Designing a two-helix minibinder against PrmA: a worked series of substitutions

The target is ribosomal protein L11 methyltransferase (PrmA) from Actinomycetes, the enzyme that methylates ribosomal protein L11; the sequence used here may be one domain of it. All the structures and all the effects on binding described below are computed by a prediction model, and none has been measured in a laboratory.

Target sequence: MTTVPHPGATWTAWYLFGLGLTAGPDVHRPSEFSALLASTLSDVWGRSVVDAGSGAGLITIAALSAGARHVIALDRDPDALRDTATNVERLLGPPARDRLSLWQADFTQLDVLDADVLAVNPPQRPAELLADVEPEFLHLHEGGGRDGLDGLRLILTHARCHEVRTTLADVLPLTALQRTPRRLTTTTLPMHPAWRPLIGGDESKVSIWAFDRR

The site is largely nonpolar. Target helix residues A9, A13, W14, L16 and F17 form a greasy, partly aromatic surface, with T10 and T12 among them. At one edge lies R90, a positive charge beside the nonpolar L91 and L92. At another edge, the loop residues S42, D43 and W45 offer polar groups and a negative charge.

The binder is a minibinder of 65 residues, and two of its helices face the target.

Starting binder sequence: SEEERKEAMEELEELIEELLELMEQLEEAEKEGDEEKVEKVAEKLEEVEHKFVRVWQILARLENE

A model of the two together, with the target as the first chain:
Amino acid sequence: MTTVPHPGATWTAWYLFGLGLTAGPDVHRPSEFSALLASTLSDVWGRSVVDAGSGAGLITIAALSAGARHVIALDRDPDALRDTATNVERLLGPPARDRLSLWQADFTQLDVLDADVLAVNPPQRPAELLADVEPEFLHLHEGGGRDGLDGLRLILTHARCHEVRTTLADVLPLTALQRTPRRLTTTTLPMHPAWRPLIGGDESKVSIWAFDRR
Amino acid sequence: SEEERKEAMEELEELIEELLELMEQLEEAEKEGDEEKVEKVAEKLEEVEHKFVRVWQILARLENE
């Protein structure tokens, strides 16, 4: 586990970089969670990577830029995949785009992928925190279930990649998964106001966890 | 090398400051409807984005050596 020598250097840069990505109105824009995940991907040279739930493509760009041999960007929303491809070509050019495959799918279809690393920022708001979400945006935030972990459970059930890297708000009960992952990094992030009933404030620790294949 | 890593980290810090400034300028230009300013800031933002990608490539290379 490596502490960042300058506050906000790596994940902050990825967050700010992510704000500049092209994203259609209904496409997931990068978050602080995604930026923290991106900051862990400097070690993927020559590896295959799955960007599960690619959105505008922040994780895809981080992996391709770090020298990943190949990236599969997976999203159920074809507009997200289009934005991912657009951002990759604009920022990294055609050689990087040639190492990218786009796959419209959901997380139940992960079992056919056998990559080195799967990176994901899963839905993780506990269901009680969705009461104030407008109906048109509910699909962007739902899926965490009662304890916030249902999205991650689904991913871990289906993923066959050698390592799954996931964001996780530290207030969520990781021990309920009955696994022993490795913590890659942790930092305090600003949190959406919807989290306030659970965390009692405006920020909380978030970690990136690595789960090895069983 | 450690010298290369130090230089890359210093450049990263400078790029963070540039990104912050440009994102603020872009937000204000969009609120004002100043299409010419939006285009100018967007061009600068893309230049800084490319610099950031190069810094990330260096840091990734150094980690994998």

In the starting model, binder helix 1 lays L12, I16, L19, L20 and M23 along the target's first helix. Binder helix 2 carries more of the contact. E46 and E49 sit near R90, and H50 lies against L91. F52, V53 and W56 cover the greasy centre, while Q57, A60, E63 and N64 run on towards S65, A66 and the S42 loop. This design is the first current lead. Each mutant below is compared with the current lead of its moment, and it is worth guessing each outcome before reading on.

1. What happens with V53A/E63Q? Both residues are on binder helix 2. V53 packs against target F17 and L92. E63 hydrogen-bonds to S42 and also lies close to D43, a neighbour of like charge. The first substitution trims a nonpolar side chain, and the second removes a negative charge while keeping a polar group. Result: predicted affinity falls by a large margin, and the current lead stays. The model finds no reliable pose, so there are no new contacts to read. A likely factor is the nonpolar surface lost at 53, but the two substitutions cannot be separated.

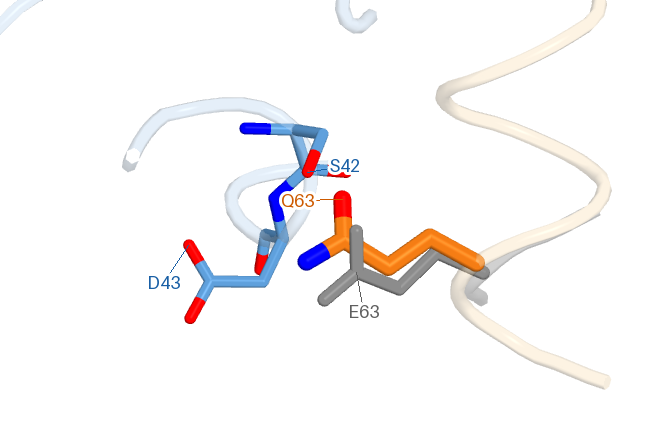
Close-up of E63Q laid onto the earlier design's pose, with the old side chain in gray, the new one in orange and target residues S42 and D43 in blue. Only one of the repeated predictions is pictured each time, with dashes for its possible hydrogen bonds; only those that persist from model to model count as bonds in the text.

2. Can tyrosine replace both large aromatics, as F52Y/W56Y? On binder helix 2, F52 packs against target A13, W14 and F17. W56 spreads over T10, W14, S39, L41, S42, S65 and A66, and its side chain hydrogen-bonds to the backbone of A62. Both positions would stay aromatic, each with a hydroxyl. Result: the pair is predicted to be strongly deleterious, so neither substitution is kept. No dependable pose emerges. One plausible reason is that a hydroxyl suits the nonpolar surroundings of position 52 poorly, though this mutant alone cannot say which tyrosine matters.

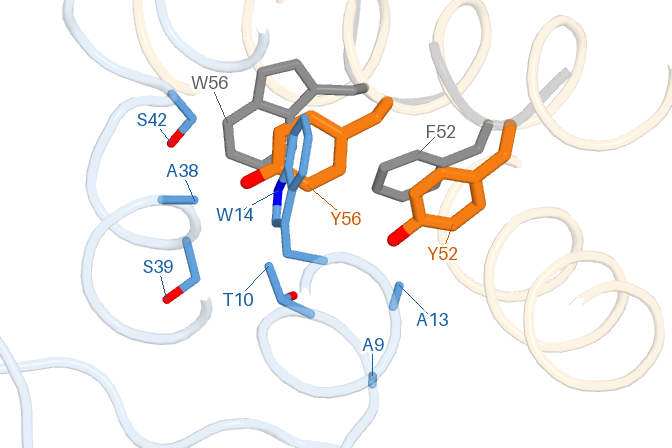
Close-up of W56Y and F52Y laid onto the earlier design's pose, with target residues A9, T10, A13, W14, A38, S39 and S42.

3. Does more aromatic bulk help, as L19F/F52W? L19 is on binder helix 1 and packs against target L16. F52, on helix 2, touches A13, W14 and F17. Both substitutions enlarge a nonpolar side chain. Result: predicted affinity drops sharply and the current lead is unchanged. The model again gives no trustworthy placement. The larger side chains may simply not fit the space available, but nothing here shows which of the two is responsible.

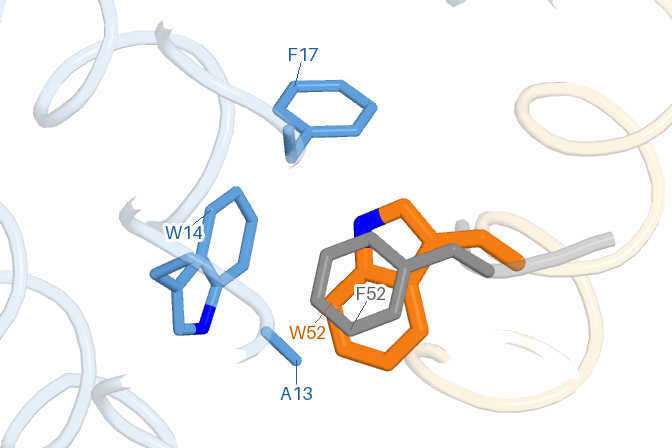
Close-up of F52W laid onto the earlier design's pose, with target residues A13, W14 and F17.

4. What if two side chains on binder helix 2 shrink, as W56F/E63D? W56 has the broad contacts and the hydrogen bond to the backbone of A62 described above. E63 hydrogen-bonds to S42 and packs against S42 and D43. Phenylalanine keeps the aromatic ring but cannot make the hydrogen bond, and aspartate keeps the charge on a shorter side chain. Result: the pair is predicted to be beneficial, and W56F/E63D carries forward as the current lead. The whole pose shifts. F56 now packs against A9, A13, W14 and F17, while D63 keeps its bond to S42 and adds one to the backbone of G8. H50 switches its hydrogen bond from the backbone of L91 to that of R90. The smaller ring may suit the greasy centre better, but the credit belongs to the pair.

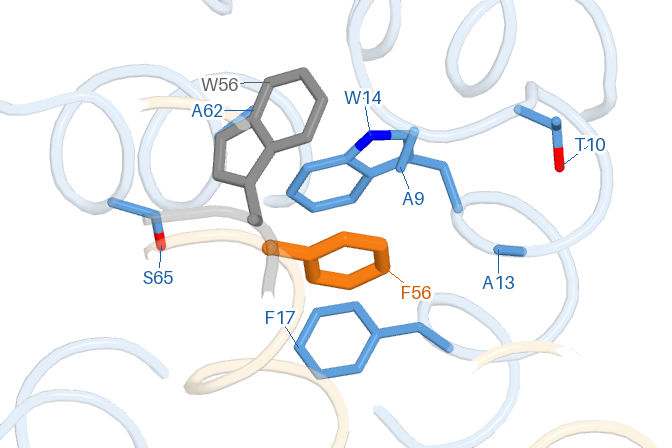
Close-up of W56F, with target residues A9, T10, A13, W14, F17, A62 and S65.

5. How does the current lead take L12F/V53Q? L12, on binder helix 1, now packs against target A13. V53, on helix 2, still lies against F17 and L92. One substitution adds an aromatic ring, and the other puts a polar amide in a nonpolar spot. Result: predicted affinity falls heavily, and both original residues stay. No reliable pose is available. An amide facing F17 and L92 is a reasonable suspect, since it gives up nonpolar contact, but L12F may contribute just as well.

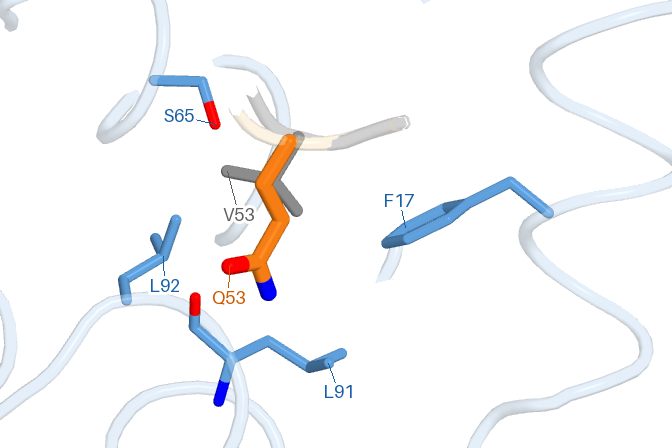
Close-up of V53Q laid onto the earlier design's pose, with target residues F17, S65, L91 and L92.

6. What does E13Q/E49L do? E13, on binder helix 1, has no steady contact with the target. E49, on helix 2, forms a salt bridge with target R90 and packs against L91. Leucine would give up that charge pairing for a nonpolar side chain. Result: predicted affinity rises, and E13Q/E49L joins the current lead. L49 packs against F17, G20 and L91, and the neighbouring E46 now forms a salt bridge with R90. The likely gain is nonpolar contact at 49 without leaving R90 unpaired. Q13 still touches nothing steadily, though its share is not tested separately.

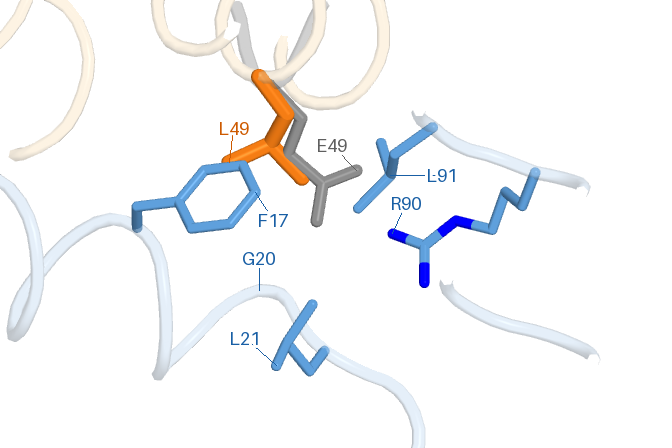
Close-up of E49L, with target residues F17, G20, L21, R90 and L91.

7. Can helix 1 become more polar, as L19T/M23K? L19 packs against target L16, and M23 against target L19. Threonine is smaller and more polar than leucine, and lysine brings a positive charge. Result: the mutant is predicted to be neutral, so the current lead stays. T19 and K23 keep only faint contact with L16 and L19, and E46 loses its packing on R90 while its salt bridge remains. The original contacts at 19 and 23 probably contribute little to the prediction.

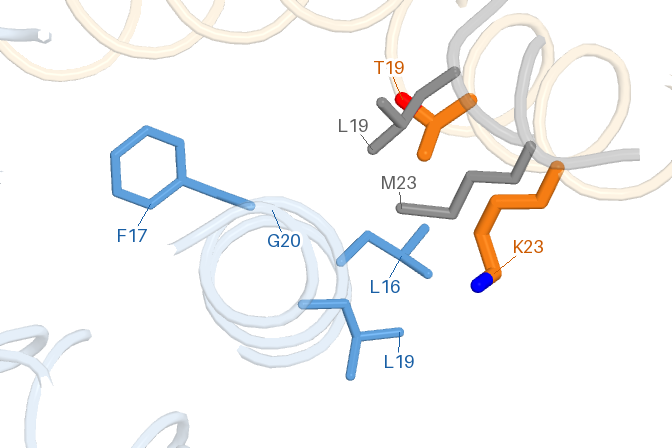
Close-up of M23K and L19T, with target residues L16, F17, L19 and G20.

8. Is the polar group at position 50 needed? The substitution is H50L, on binder helix 2. H50 hydrogen-bonds to the backbone of target R90 and packs against L91. Leucine can do only the second of these. Result: there is essentially no predicted change, and H50 remains. L50 still packs against L91 and the hydrogen bond is gone. It seems that nonpolar contact with L91 roughly makes up for the lost bond.

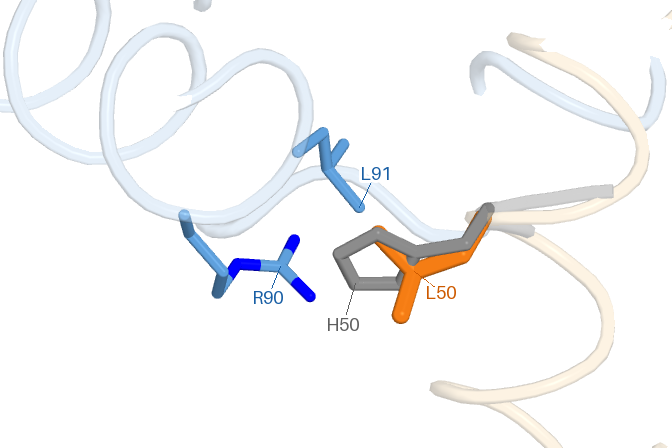
Close-up of H50L, with target residues R90 and L91.

9. Will an aromatic ring do at position 49, tried as E10K/L49Y? E10, on binder helix 1, has no steady target contact. L49, on helix 2, packs against target F17, G20 and L91. Result: predicted affinity stays about level, and the current lead is kept. Y49 holds on to F17 and G20 but loses L91, and K10 gains no steady contact. Tyrosine's ring may offset the lost contact, although E10K travels with it.

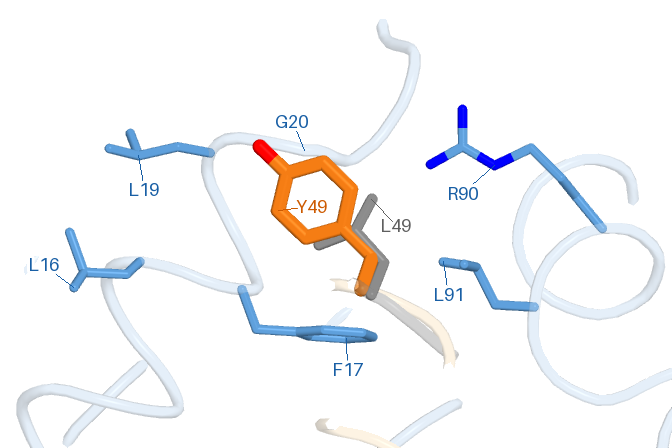
Close-up of L49Y, with target residues L16, F17, L19, G20, R90 and L91.

10. Can the acid beside R90 be shorter? The substitution is E46D, on binder helix 2. E46 packs against target R90 and forms a salt bridge with it. Aspartate has the same charge and one carbon fewer. Result: the mutant is predicted to be neutral, and E46 stays. D46 keeps the salt bridge but not the packing. The retained negative charge is the likely reason so little changes.

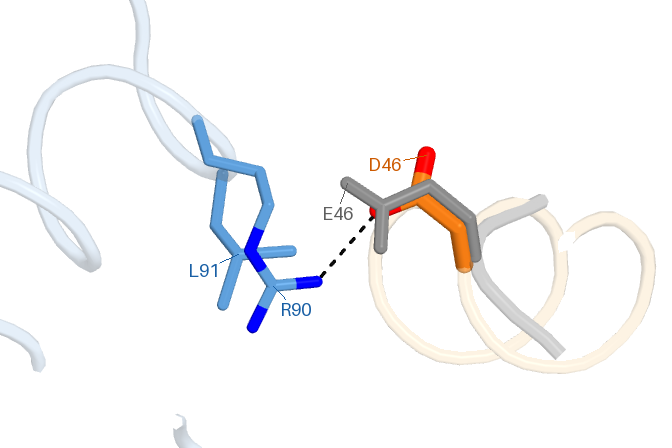
Close-up of E46D, with target residues R90 and L91.

11. What follows from E46Q/L49P? Both residues are on binder helix 2. E46 pairs with the charge on target R90, and L49 packs against F17, G20 and L91. Glutamine is neutral, and proline is a poor fit within a helix. Result: predicted affinity falls, and the current lead stands. Q46 has no steady contact with the target, while P49 keeps F17 and L91 but loses G20. The missing charge opposite R90 and the strain of proline are both plausible causes, and the mutant does not separate them.

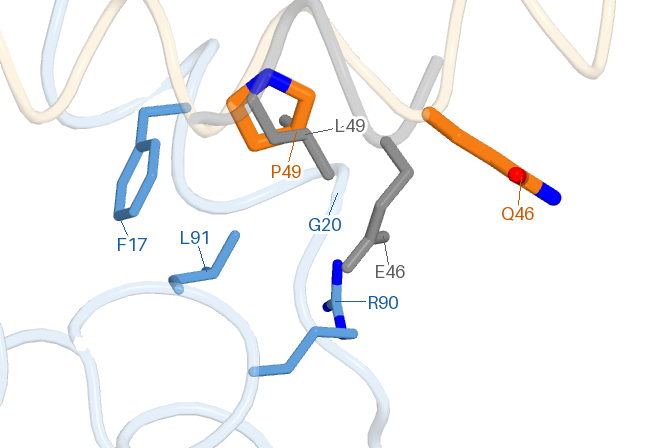
Close-up of L49P and E46Q, with target residues F17, G20, R90 and L91.

12. Does position 56 need a ring? The substitution is F56V, on binder helix 2. F56 packs against target A13, W14 and F17. Valine is nonpolar but much smaller. Result: predicted affinity is about the same, so F56 remains. V56 touches W14 and S65. Elsewhere R5 hydrogen-bonds to H6 and packs on it, and L12 trades A13 for A9. I16 loses L16, and A60 loses S42. These gains and losses may roughly cancel.

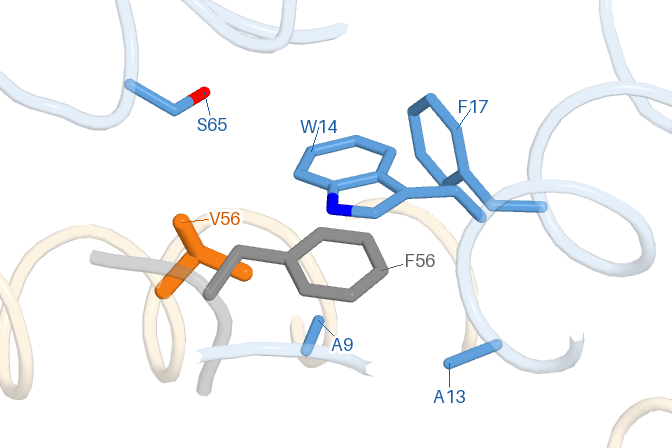
Close-up of F56V, with target residues A9, A13, W14, F17 and S65.

13. How sensitive are two snug positions to small changes, as I16L/A60S? I16, on binder helix 1, packs against target A13 and L16. A60, on helix 2, packs against S42 and A66. Result: the pair is predicted to be deleterious, and both original residues stay. L16 of the binder keeps the same two contacts, while S60 keeps A66 and loses S42. The added polarity at 60 may be unwelcome, but the contacts explain the fall only in part.

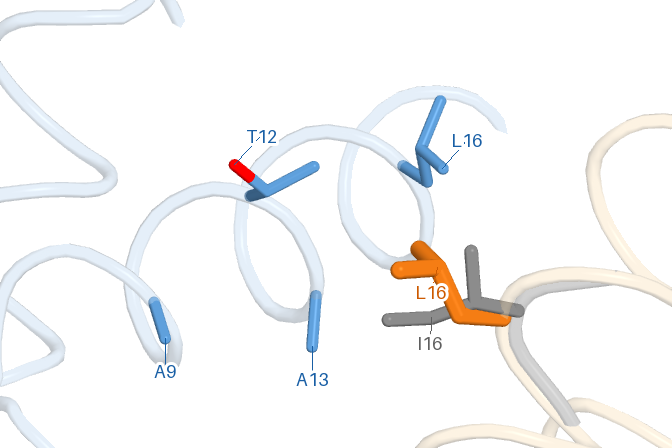
Close-up of I16L, with target residues A9, T12, A13 and L16.

14. What does a larger side chain with a hydroxyl do at position 19? The substitution is L19Y, on binder helix 1, where L19 packs against target L16. Result: predicted affinity rises, and L19Y joins the current lead. Y19 still packs against L16, and its side chain also hydrogen-bonds to the L16 backbone. L12 gains A9, I16 gains A9 and T12, and M23 loses its contact with target L19. Tyrosine probably helps by pairing a nonpolar ring with a polar group. As a single substitution, it earns the credit itself.

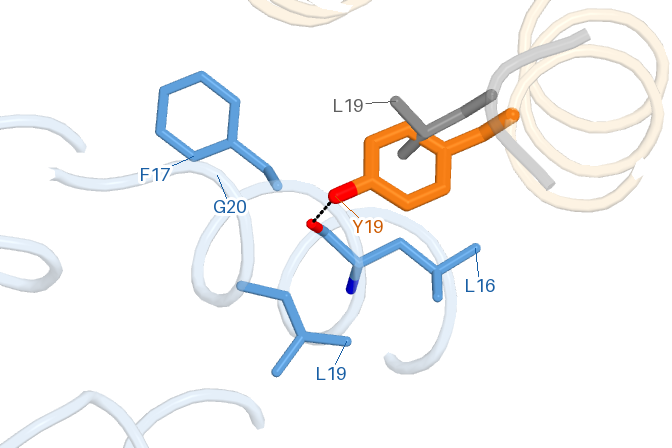
Close-up of L19Y, with target residues L16, F17, L19 and G20.

15. Can charges be placed on binder helix 2, as L49K/A60D? L49 packs against target F17, G20 and L91, not far from R90. A60 packs against S42 and A66. Result: predicted affinity falls steeply, and the current lead is unchanged. The model offers no dependable pose. Lysine brings a positive charge towards R90 and into nonpolar surroundings, which is a likely problem, but A60D may share the blame.

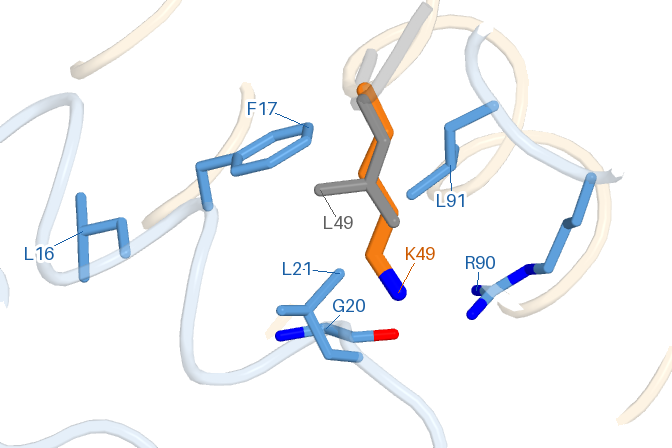
Close-up of L49K laid onto the earlier design's pose, with target residues L16, F17, G20, L21, R90 and L91.

16. What does one hydroxyl do at position 52? The substitution is F52Y alone, on binder helix 2, where F52 packs against target A13 and F17. Result: it is predicted to be strongly deleterious, and F52 stays. Y52 keeps both contacts, yet helix 1 loses ground, with L12 giving up A9 and I16 giving up A9 and T12. The likeliest reason is the cost of a polar group in a nonpolar setting. This also means F52Y could account for the fall of F52Y/W56Y on its own.

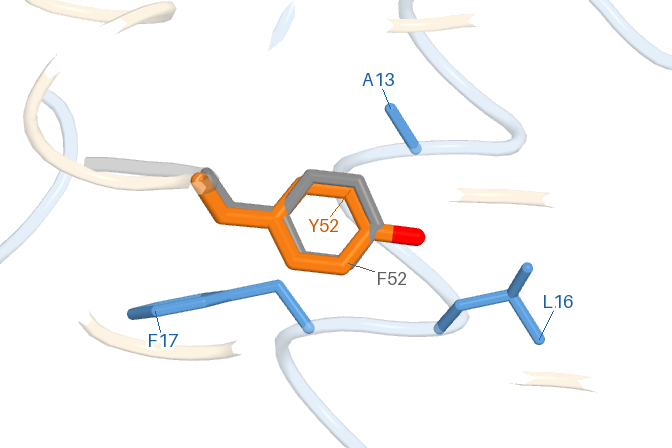
Close-up of F52Y, with target residues A13, L16 and F17.

17. What about M9N/L49W? M9, on binder helix 1, only grazes target A9 and T10. L49, on helix 2, packs against F17, G20 and L91. Result: predicted affinity drops by a wide margin, and neither substitution is kept. N9 has no steady contact, W49 loses L91, L12 loses A9 and L20 loses L16. Tryptophan's bulk may be poorly accommodated. Y49 loses L91 too without a predicted penalty, so the contacts do not fully explain the result.

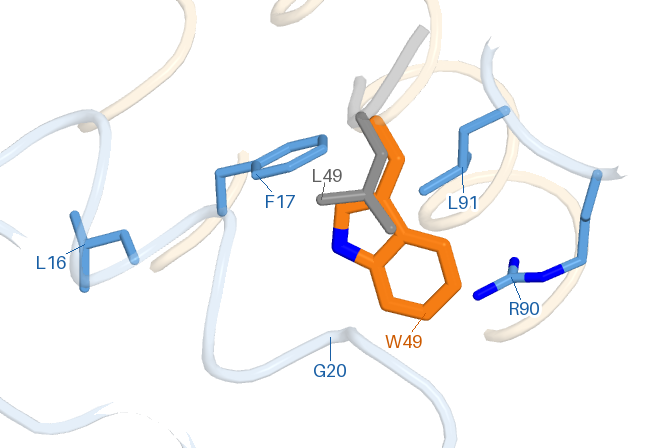
Close-up of L49W, with target residues L16, F17, G20, R90 and L91.

The best design overall is the mutant reached with L19Y. It carries E13Q/L19Y/E49L/W56F/E63D relative to the start, with a confidently modelled interface and a much higher predicted affinity.

Final binder sequence: SEEERKEAMEELQELIEEYLELMEQLEEAEKEGDEEKVEKVAEKLEEVLHKFVRVFQILARLDNE

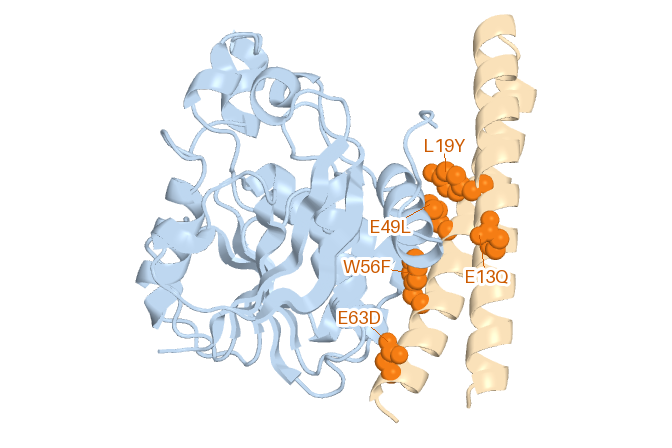
The whole final complex, with the target in pale blue, the binder in pale orange and the side chains that differ from the start shown as orange spheres.

What does this target want from a binder? The predictions favor a nonpolar core on binder helix 2, set against target A13, W14, F17 and L91. Position 52 is the clearest case. It wants phenylalanine, and the added hydroxyl of tyrosine is costly even alone. Position 53 appears to want valine, since both mutants that change it fall badly, though each carries a second substitution. Position 56 is more tolerant: phenylalanine serves well and valine is about equal.

Position 49 favors leucine, and tyrosine is tolerated. Lysine, tryptophan and proline are best avoided there, with the caution that each was tried alongside another change. Position 46 should carry a negative charge for R90. Glutamate and aspartate do equally well, while the neutral glutamine appears only in a mutant that falls. Position 50 accepts either histidine or leucine.

On binder helix 1, tyrosine at 19 is the best-supported choice, because it was tested alone and both packs on L16 and bonds to its backbone. L12 and I16 are sensibly kept nonpolar, although their own mutants were paired. Near the S42 loop, a small alanine at 60 and an acid at 63 that bonds to S42 are the safer choices, again on paired evidence. In general, the predictions favor nonpolar side chains of fitting size over the greasy centre, negative charge beside R90, and polar groups only where they find a partner.